The binder covers a surface of TsaE, a tRNA threonylcarbamoyladenosine biosynthesis protein, that is made largely of loops. A glycine-rich loop and the start of the following helix form one part of the site, joined by patches of aromatic and charged residues and by stretches near both ends of the chain. The binder is an antibody Fv. Every structure and outcome here is computed, and none comes from a binding experiment.

Target sequence: MSVRQELLLPDLAAMEAWGAQIAQNLRAGDVVALEGGLGAGKTTLARAIIRAMGHEGEVPSPSFAIIEVYDALPLPLVHADFYRLSHPAEAEELGLEDYRAGGVLLAEWPTHAGGFAHEAGCLSITLEFMEDGRRAIVEAGEDWLGRLPCL

Starting design: VH: QVQLQQSGPRLVRPSQTLSLTCAISGDSITTDGKLWSWIRQSPSRGLEWLGRTDVGGFKENYYAVSVKSRITVNPDTSRNQFTLQLNSVTPEDTALYYCAREVITDPDSVVVDYWGQGTLVTVSS VL: QSALTQPASVSGSPGQSITISCTGTSSNIGFGEYVSWYQQHPDKAPKVLLYDVSKRASGVSSRFSGSKSGNTASLTISGLQAEDQADYHCSSGGPGDALVFGGGTKLTVL

In silico complex, binder last:
């Protein structure tokens, strides 16, 4: 059973505020699965979450490295971009389960790694272009009941 | 060195199908992180992106809303090339057509890093 | 459908700096780092200059720089040279994962 919400994010400031709300509600074992086309704002939202969790400094895109680790945060976090994978087994070969253990996974292009929507701790976010800003479609796993962020 | 070589007819009659081919050398059409597209240019509309194919990853095609009902971009992996088919053309489809390679960049956007030589296609009786 | 506006033309003298603007909306330029710039000489295909707002493509002179503020991206060419005379196009992302181009700016070097 999934809970579905839609939010309007009229500008970058709204996106950053929402990222902070998500960050405040994260727990070890969670996945934030970020979906949407190129340029929809997946990396922008991921950076907002990472910064709100206490990271200072640059948040490089994981497009080439595939995985960026933030293990100095109070809640350790891994930011992954699976666009370049051509088969889900490649995520296992990278050792994804070891990287995400005990922390949070922020996953861009999650279906390229086999998807995470089946996990009870997965918050699935689809970003769509609007005439101004973005629309977010949120589908939450069972462990998110009662903790969905609001704007 | 990546090169995109275009071929196809330069004159097409109204209501017919415009068909162009782009041959790729120095890269593979299946290379991950590369997208293959068609862009056209006319004096009245400037540069206009038409659509792309992504054969390297999970095989997704995207088309501009303005032509979505008439366009197909077809990869041919065995020949390392891709084609444009634009159906039901009118004189407003007269333009200089480019094939192109797109590369995915940070923050999850694209840039066109290689362009074909261009093919001027005239749609006229 | 393009939402990106460029001036139709700009001009400058050798050695000067000029700036070409590209104005969009909070949905494209104002939302993220999704801006590229292309140079096109007469009878030639466009060539990428900048991507991700300010990153120079391989082999592009540091005389070319990019920035953005709000919904407006800017291409600045310093130390203007005769060979900079060309058309300049900006681009950003759009609905349906499309690329959107500005109308283009003709730069004349006097």
């Amino acid at each position: 059973m999934s809970v579905r919400q839609e939010l309007l994010l009229p500008d970058l400031a709204a996106m950053e505020a929402w990222g902070a709300q998500i960050a405040q509600n994260l727990r070890a074992g969670d996945v934030v699965a970020l979906e949407g086309g190129l340029g929809a704002g997946k990396t922008t939202l991921a950076r907002a979450i990472i910064r709100a969790m206490g990271h200072e400094g640059e948040v490089p895109s994981p497009s080439f490295a595939i995985i960026e680790v933030y293990d100095a945060l109070p809640l350790p976090l891994v930011h992954a971009d699976f666009y370049r994978l051509s088969h889900p087994a490649e995520a296992e070969e990278l050792g994804l389960e070891d990287y995400r253990a005990g922390g949070v996974l922020l996953a861009e292009w999650p279906t390229h790694a086999g998807g995470f929507a089946h996990e009870a701790g997965c918050l699935s976010i689809t970003l769509e272009f609007m005439e101004d800003g973005r629309r977010a479609i949120v589908e939450a796993g069972e462990d998110w009941l009662g903790r969905l962020p609001c704007l | 060195q990546v090169q995109l070589q275009q071929s196809g007819p330069r004159l097409v009659r109204p209501s017919q199908t415009l068909s162009l081919t782009c041959a790729i050398s120095g890269d593979s059409i299946t290379t991950d992180g590369k997208l293959w597209s068609w862009i056209r240019q006319s004096p009245s509309r400037g540069l206009e992106w038409l659509g792309r194919t992504d054969v390297g990853g999970f095989k997704e095609n995207y088309y501009a809303v303005s032509v979505k009902s008439r366009i197909t971009v077809n990869p041919d992996t065995s020949r390392n090339q891709f084609t444009l088919q634009l159906n039901s053309v009118t004189p407003e489809d007269t333009a200089l057509y480019y094939c192109a390679r797109e590369v995915i960049t940070d923050p999850d956007s694209v840039v066109v890093d290689y362009w074909g030589q261009g093919t001027l296609v005239t749609v006229s009786s | 459908q393009s939402a990106l506006t460029q001036p139709a033309s700009v001009s400058g003298s050798p050695g000067q700096s000029i700036t070409i603007s590209c104005t969009g909306t909070s949905s494209n330029i104002g939302f993220g780092e999704y801006v590229s710039w292309y140079q096109q000489h007469p009878d030639k295909a466009p060539k990428v200059l900048l991507y991700d707002v300010s990153k120079r493509a391989s082999g592009v002179s540091s005389r070319f720089s990019g920035s953005k503020s709000g919904n407006t991206a800017s291409l600045t060419i310093s130390g203007l040279q005769a060979e900079d005379q060309a058309d300049y196009h900006c681009s950003s992302g759009g609905p349906g994962d499309a690329l959107v181009f500005g109308g283009g700016t003709k730069l004349t070097v006097l």

Residues are numbered sequentially along each chain, without an antibody numbering scheme. Each step is compared with the reference, meaning the best design so far, which at first is the starting design.

## Step 1: light-chain position 97

The light chain changes from D to S at position 97, in CDR-L3, and predicted affinity rises sharply. The aspartate lies against target G37 and hydrogen-bonds to the backbone of target L38. Serine keeps that bond and rests against L38 itself. Nearby, light-chain P95 gains contact with target F129, and light-chain S26 bonds to the backbone of target P10.

A small, neutral hydroxyl probably suits this loop because it can bond to the backbone without the cost of partly burying a charge. The change is carried forward.

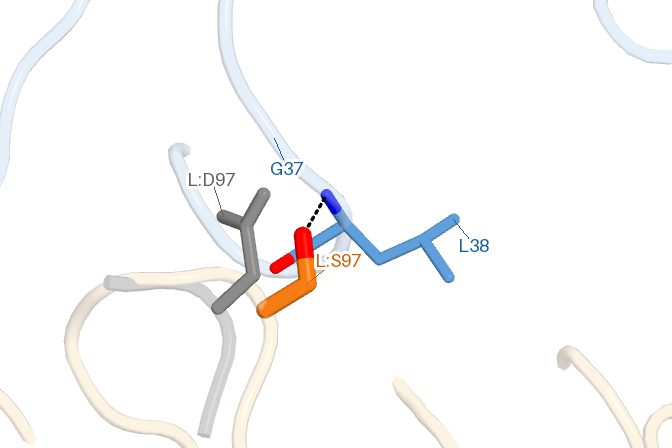
Light-chain D to S at position 97, with the old side chain in gray, the new one in orange and target G37 and L38 in blue. These views use one predicted model apiece and draw its polar contacts as dashes; the text goes by what most predictions agree on, which may be fewer bonds.

## Step 2: heavy-chain position 32

With D to W at position 32, in heavy-chain CDR-H1, predicted affinity falls steeply. The aspartate sits against target R84, while tryptophan touches both R84 and Y83. Elsewhere, heavy-chain F58 loses target L85 and H87, and heavy-chain P107 loses target R47. The bulky ring may unsettle neighbouring contacts, and it removes a negative charge beside an arginine. The reference keeps its aspartate.

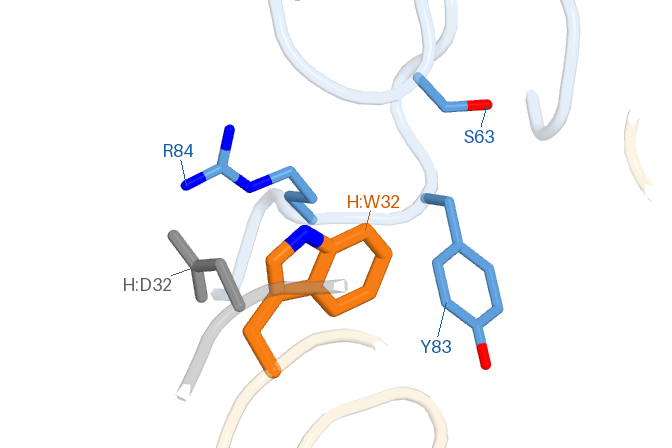
Heavy-chain D to W at position 32, shown with target S63, Y83 and R84.

## Step 3: light-chain position 97

Changing S to M at position 97 of the light chain makes predicted affinity fall. Methionine still touches target L38 and bonds to it backbone to backbone, but it has no hydroxyl to offer. Salt bridges appear from heavy-chain D32 to target R84 and from light-chain E33 to target R134, while heavy-chain F58 loses target L85, S86 and H87. Accommodating the longer side chain seems to cost more than these gains return, and serine stays.

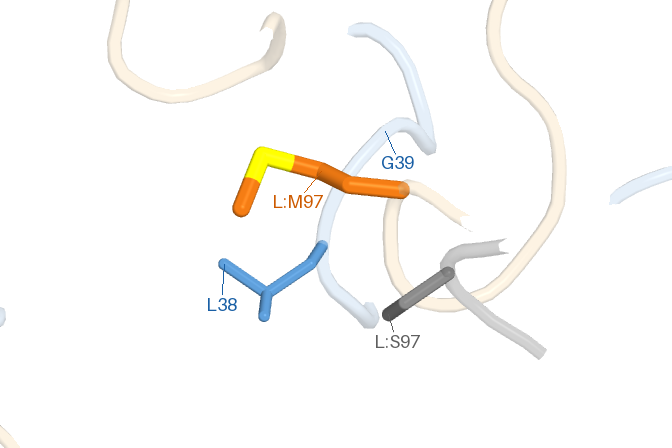
Light-chain S to M at position 97 beside target L38 and G39, with the old binder laid onto the new pose.

## Step 4: light-chain position 97

The light chain takes S to K at position 97, and predicted affinity falls by a wide margin. Serine's bond and contact with target L38 disappear. Lysine instead lies against target F129, with its positive charge close to target R134. The whole pose shifts, and heavy-chain D54 loses its hydrogen bond to target Y83.

Length and charge repulsion are both plausible causes. Serine, the smallest of the four residues compared here, remains in the reference.

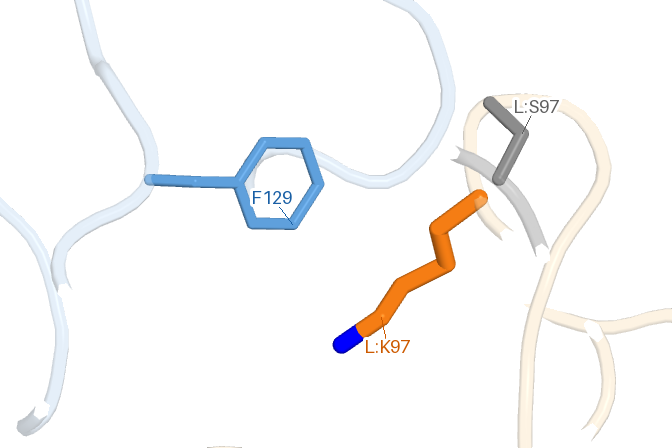
Light-chain S to K at position 97 near target F129, with the old binder superimposed on the new pose.

## Step 5: light-chain position 31

For F to Y at position 31, in light-chain CDR-L1, the result is a large fall in predicted affinity. Phenylalanine nestles against target D11, M15 and R134. Tyrosine keeps these contacts, adds target L9 and G133, and hydrogen-bonds to the L9 backbone. Across the interface, heavy-chain I104 loses target L38 and heavy-chain F58 loses target L85.

The local contacts do not explain the fall. One possibility is that making room for the hydroxyl seats the rest of the Fv less well. Phenylalanine is retained.

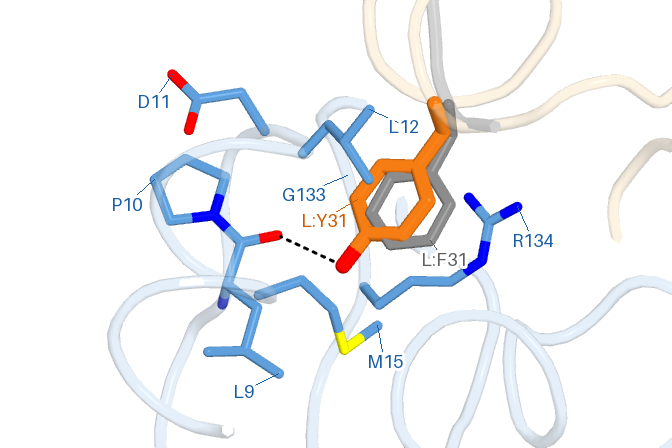
Light-chain F to Y at position 31 among target L9, D11, M15, G133 and R134.

## Step 6: heavy-chain position 60

In heavy-chain CDR-H2, the change is E to K at position 60, and predicted affinity falls. Glutamate hydrogen-bonds to target H112, whereas lysine only grazes H112 and W109. A carboxylate can accept a hydrogen bond from histidine and a charged amine cannot, which may account for the loss. The reference is unchanged.

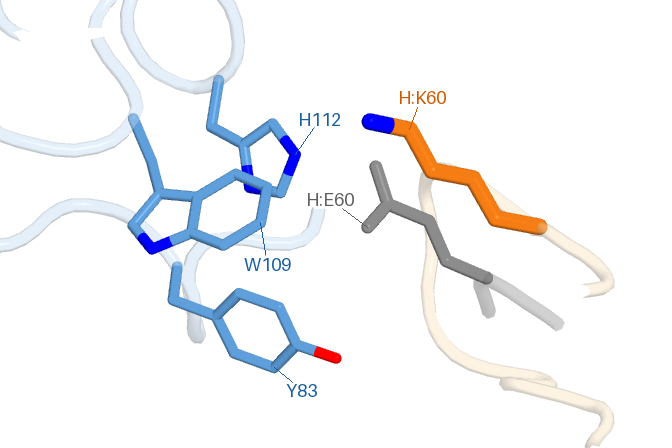
Heavy-chain E to K at position 60, shown with target Y83, W109 and H112.

## Step 7: light-chain position 31

After F to Q at position 31 of the light chain, predicted affinity falls sharply. The variant cannot be placed reliably on the target, so its contacts are unknown. A flexible, polar amide is probably a poor substitute for the flat, nonpolar ring that lies against target D11, M15 and R134. The change is dropped.

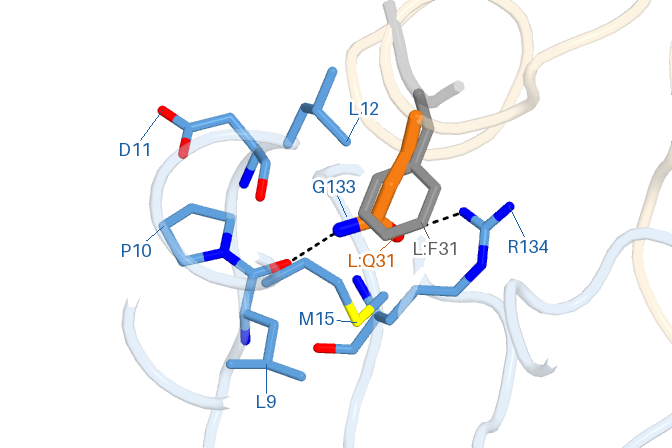
Light-chain F to Q at position 31, with target residues including D11, M15 and R134.

## Step 8: light-chain position 31

A light-chain change of F to D at position 31 brings a steep fall in predicted affinity. The modelled placement is too uncertain for contacts to be read. Aspartate is short and charged, and is unlikely to cover target M15 as the ring does, even with target R134 nearby as a possible partner. Taken with tyrosine and glutamine, this suggests a preference for an aromatic ring with no polar group. The reference keeps phenylalanine.

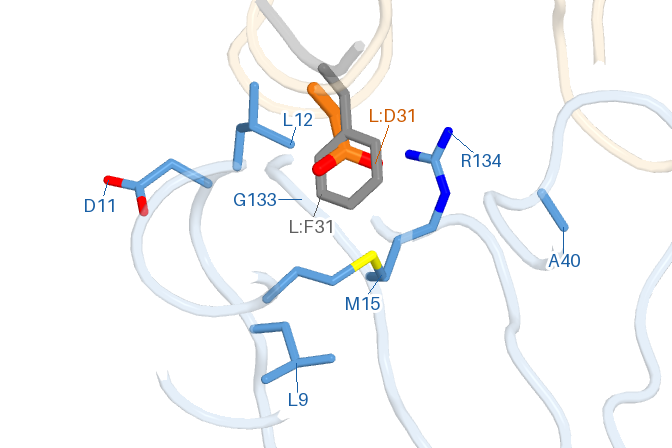
Light-chain F to D at position 31, with the variant laid onto the earlier design's pose near target D11, M15 and R134.

## Step 9: light-chain position 94

When light-chain CDR-L3 takes G to A at position 94, predicted affinity falls. Both residues merely brush target F129, so the local contacts offer no explanation. Farther off, heavy-chain D108 loses its hydrogen bonds to target T43 while gaining a salt bridge to target K42, and heavy-chain P107 loses target R47. Glycine may permit a loop shape that alanine disfavors, and it stays in place.

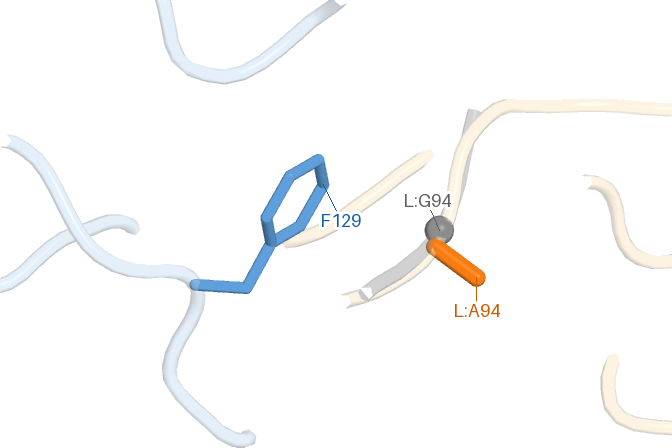
Light-chain G to A at position 94 beside target F129.

## Step 10: light-chain position 93

With G to I at position 93, in light-chain CDR-L3, predicted affinity rises. Glycine hardly reaches target F129, while isoleucine fits against target L38, G39 and F129. Heavy-chain D106 also gains a hydrogen bond to the backbone of target S61, and heavy-chain D108 trades a bond to the backbone of target K42 for a salt bridge with that residue.

The branched, nonpolar side chain probably fills space left open between two target loops. This variant becomes the reference.

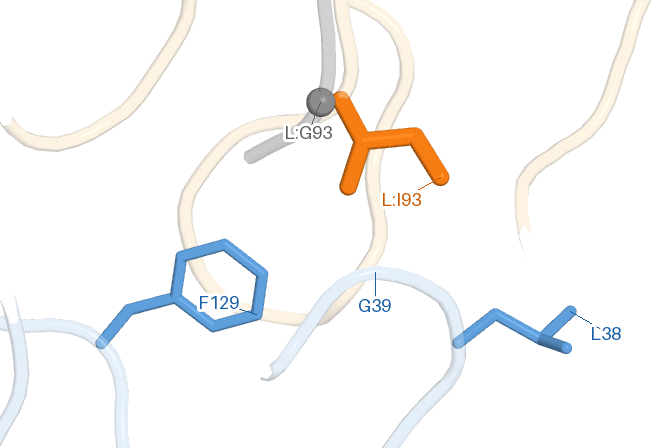
Light-chain G to I at position 93, shown with target L38, G39 and F129.

## Step 11: heavy-chain position 57

The heavy chain changes from G to W at position 57, in CDR-H2, and predicted affinity stays about the same. Glycine makes only glancing contact with target L85 and S86. Tryptophan lies along target S86, H87 and P88, while light-chain S26 loses a backbone bond to target G133. There appears to be room for a large residue here but little net benefit, so the change is not kept.

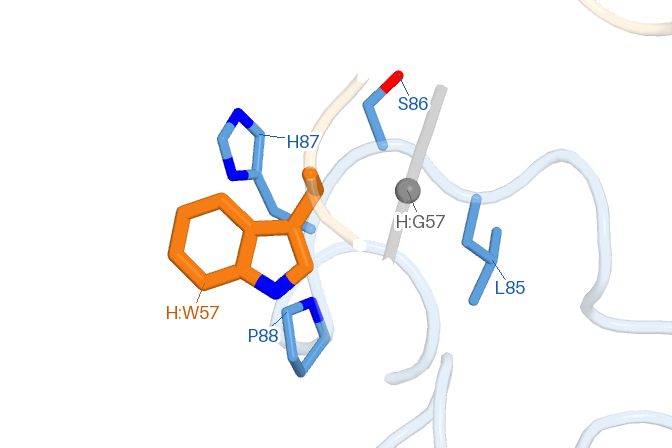
Heavy-chain G to W at position 57 alongside target L85, S86, H87 and P88.

## Step 12: light-chain position 34

Changing Y to A at position 34, in light-chain CDR-L1, leaves predicted affinity roughly level. Tyrosine touches target G39 and bonds to its backbone, whereas alanine has no lasting contact with the target. Heavy-chain D108 picks up contact with G39 and a bond to the backbone of target K42, which may compensate. The tyrosine seems dispensable in this setting, although the reference retains it.

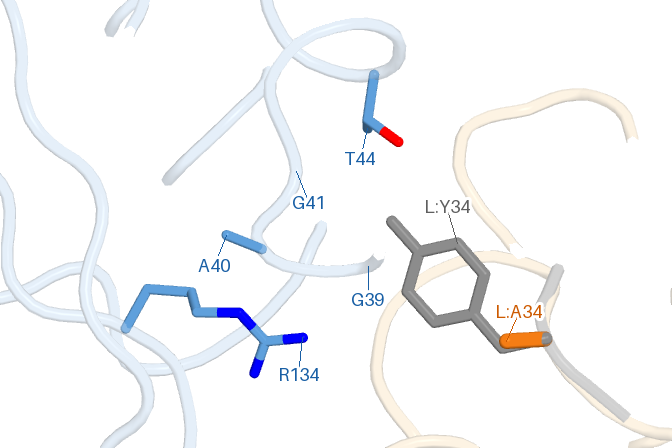
Light-chain Y to A at position 34 near target G39, A40, G41, T44 and R134.

## Step 13: heavy-chain positions 58 and 104

The heavy chain takes F to T at position 58 in CDR-H2 together with I to R at position 104 in CDR-H3, and predicted affinity rises. Phenylalanine touches target H112, while threonine sits against target Y83 and W109. Arginine keeps isoleucine's contacts with target L38 and Y83 and adds a salt bridge to target D81. Heavy-chain D32 also forms a salt bridge with target R84, though light-chain I93 loses target L38.

Arginine plausibly suits this spot because its long stem supplies nonpolar contact while its tip reaches an acid. Neither change is tested alone, so the gain belongs to the pair. Both are carried forward.

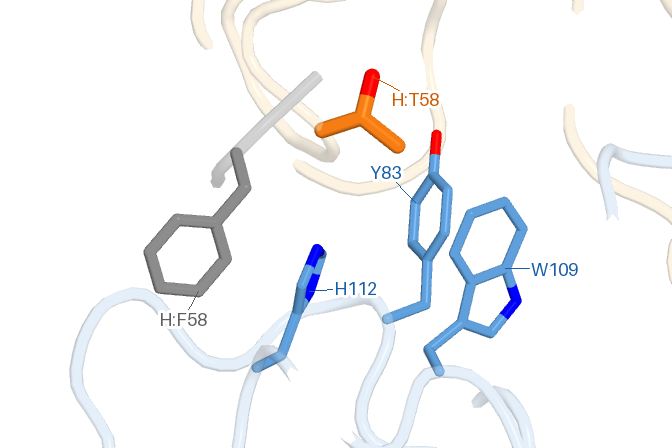
Heavy-chain F to T at position 58 with target Y83, W109 and H112, the old binder being laid onto the new pose.

## Step 14: heavy-chain position 108 and light-chain position 27

Heavy-chain D to S at position 108 in CDR-H3 is combined with light-chain S to Y at position 27 in CDR-L1, and predicted affinity falls sharply. The aspartate forms a salt bridge with target K42, despite lying near the acidic target residues D81 and E108. Its replacement keeps the backbone bond to target G39 and bonds to target T43, but gives up the bridge.

In the light chain, tyrosine spreads over target E131, D132 and G133 but lacks serine's bond to the backbone of target M130. Light-chain S26 also loses its bond to target D132. Either change, or both, could be responsible, and neither is kept.

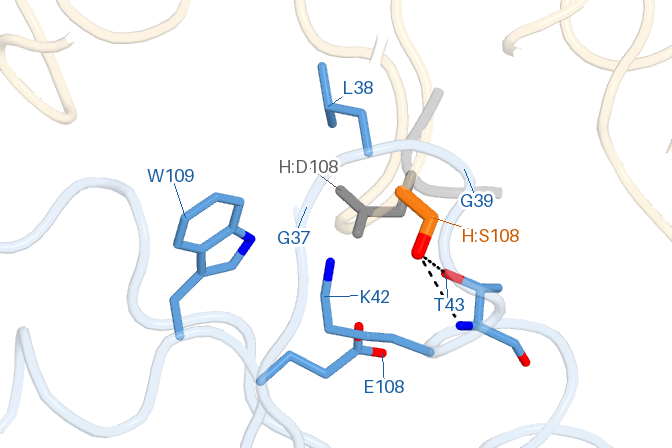
Heavy-chain D to S at position 108, with target residues including G39, K42, T43 and E108.

## The resulting design

The best design is the reference from step 13, whose predicted affinity is far above that of the start and whose interface is modelled with confidence. Its light chain carries G to I at position 93 and D to S at position 97. Its heavy chain carries F to T at position 58 and I to R at position 104.

Final design: VH: QVQLQQSGPRLVRPSQTLSLTCAISGDSITTDGKLWSWIRQSPSRGLEWLGRTDVGGTKENYYAVSVKSRITVNPDTSRNQFTLQLNSVTPEDTALYYCAREVRTDPDSVVVDYWGQGTLVTVSS VL: QSALTQPASVSGSPGQSITISCTGTSSNIGFGEYVSWYQQHPDKAPKVLLYDVSKRASGVSSRFSGSKSGNTASLTISGLQAEDQADYHCSSIGPGSALVFGGGTKLTVL

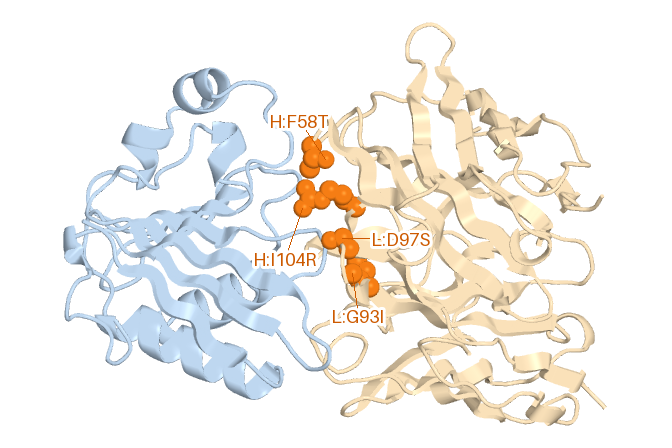
The whole final complex, with the target in pale blue, the binder in pale orange and the side chains that differ from the start as orange spheres.

## What the predictions favor against TsaE

In the light chain, the predictions favor phenylalanine at position 31 against target M15 and R134, a small neutral hydrogen-bonding residue at 97 beside target L38, and a branched nonpolar residue at 93 against target F129. Glycine is preferred to alanine at 94.

In the heavy chain, they favor T58 and R104 as a pair around target Y83, with the arginine reaching target D81. They also favor keeping acids at 32 and 60, near target R84 and H112 respectively. Heavy-chain D108 and light-chain S27 are best retained, though their separate contributions are unknown.

The changes to avoid are long or charged side chains at light-chain 97, polar groups at light-chain 31, tryptophan at heavy-chain 32 and charge reversal at heavy-chain 60. Adding bulk at heavy-chain 57 or removing it at light-chain 34 makes little difference, so the amount of contact alone is a poor guide to predicted affinity.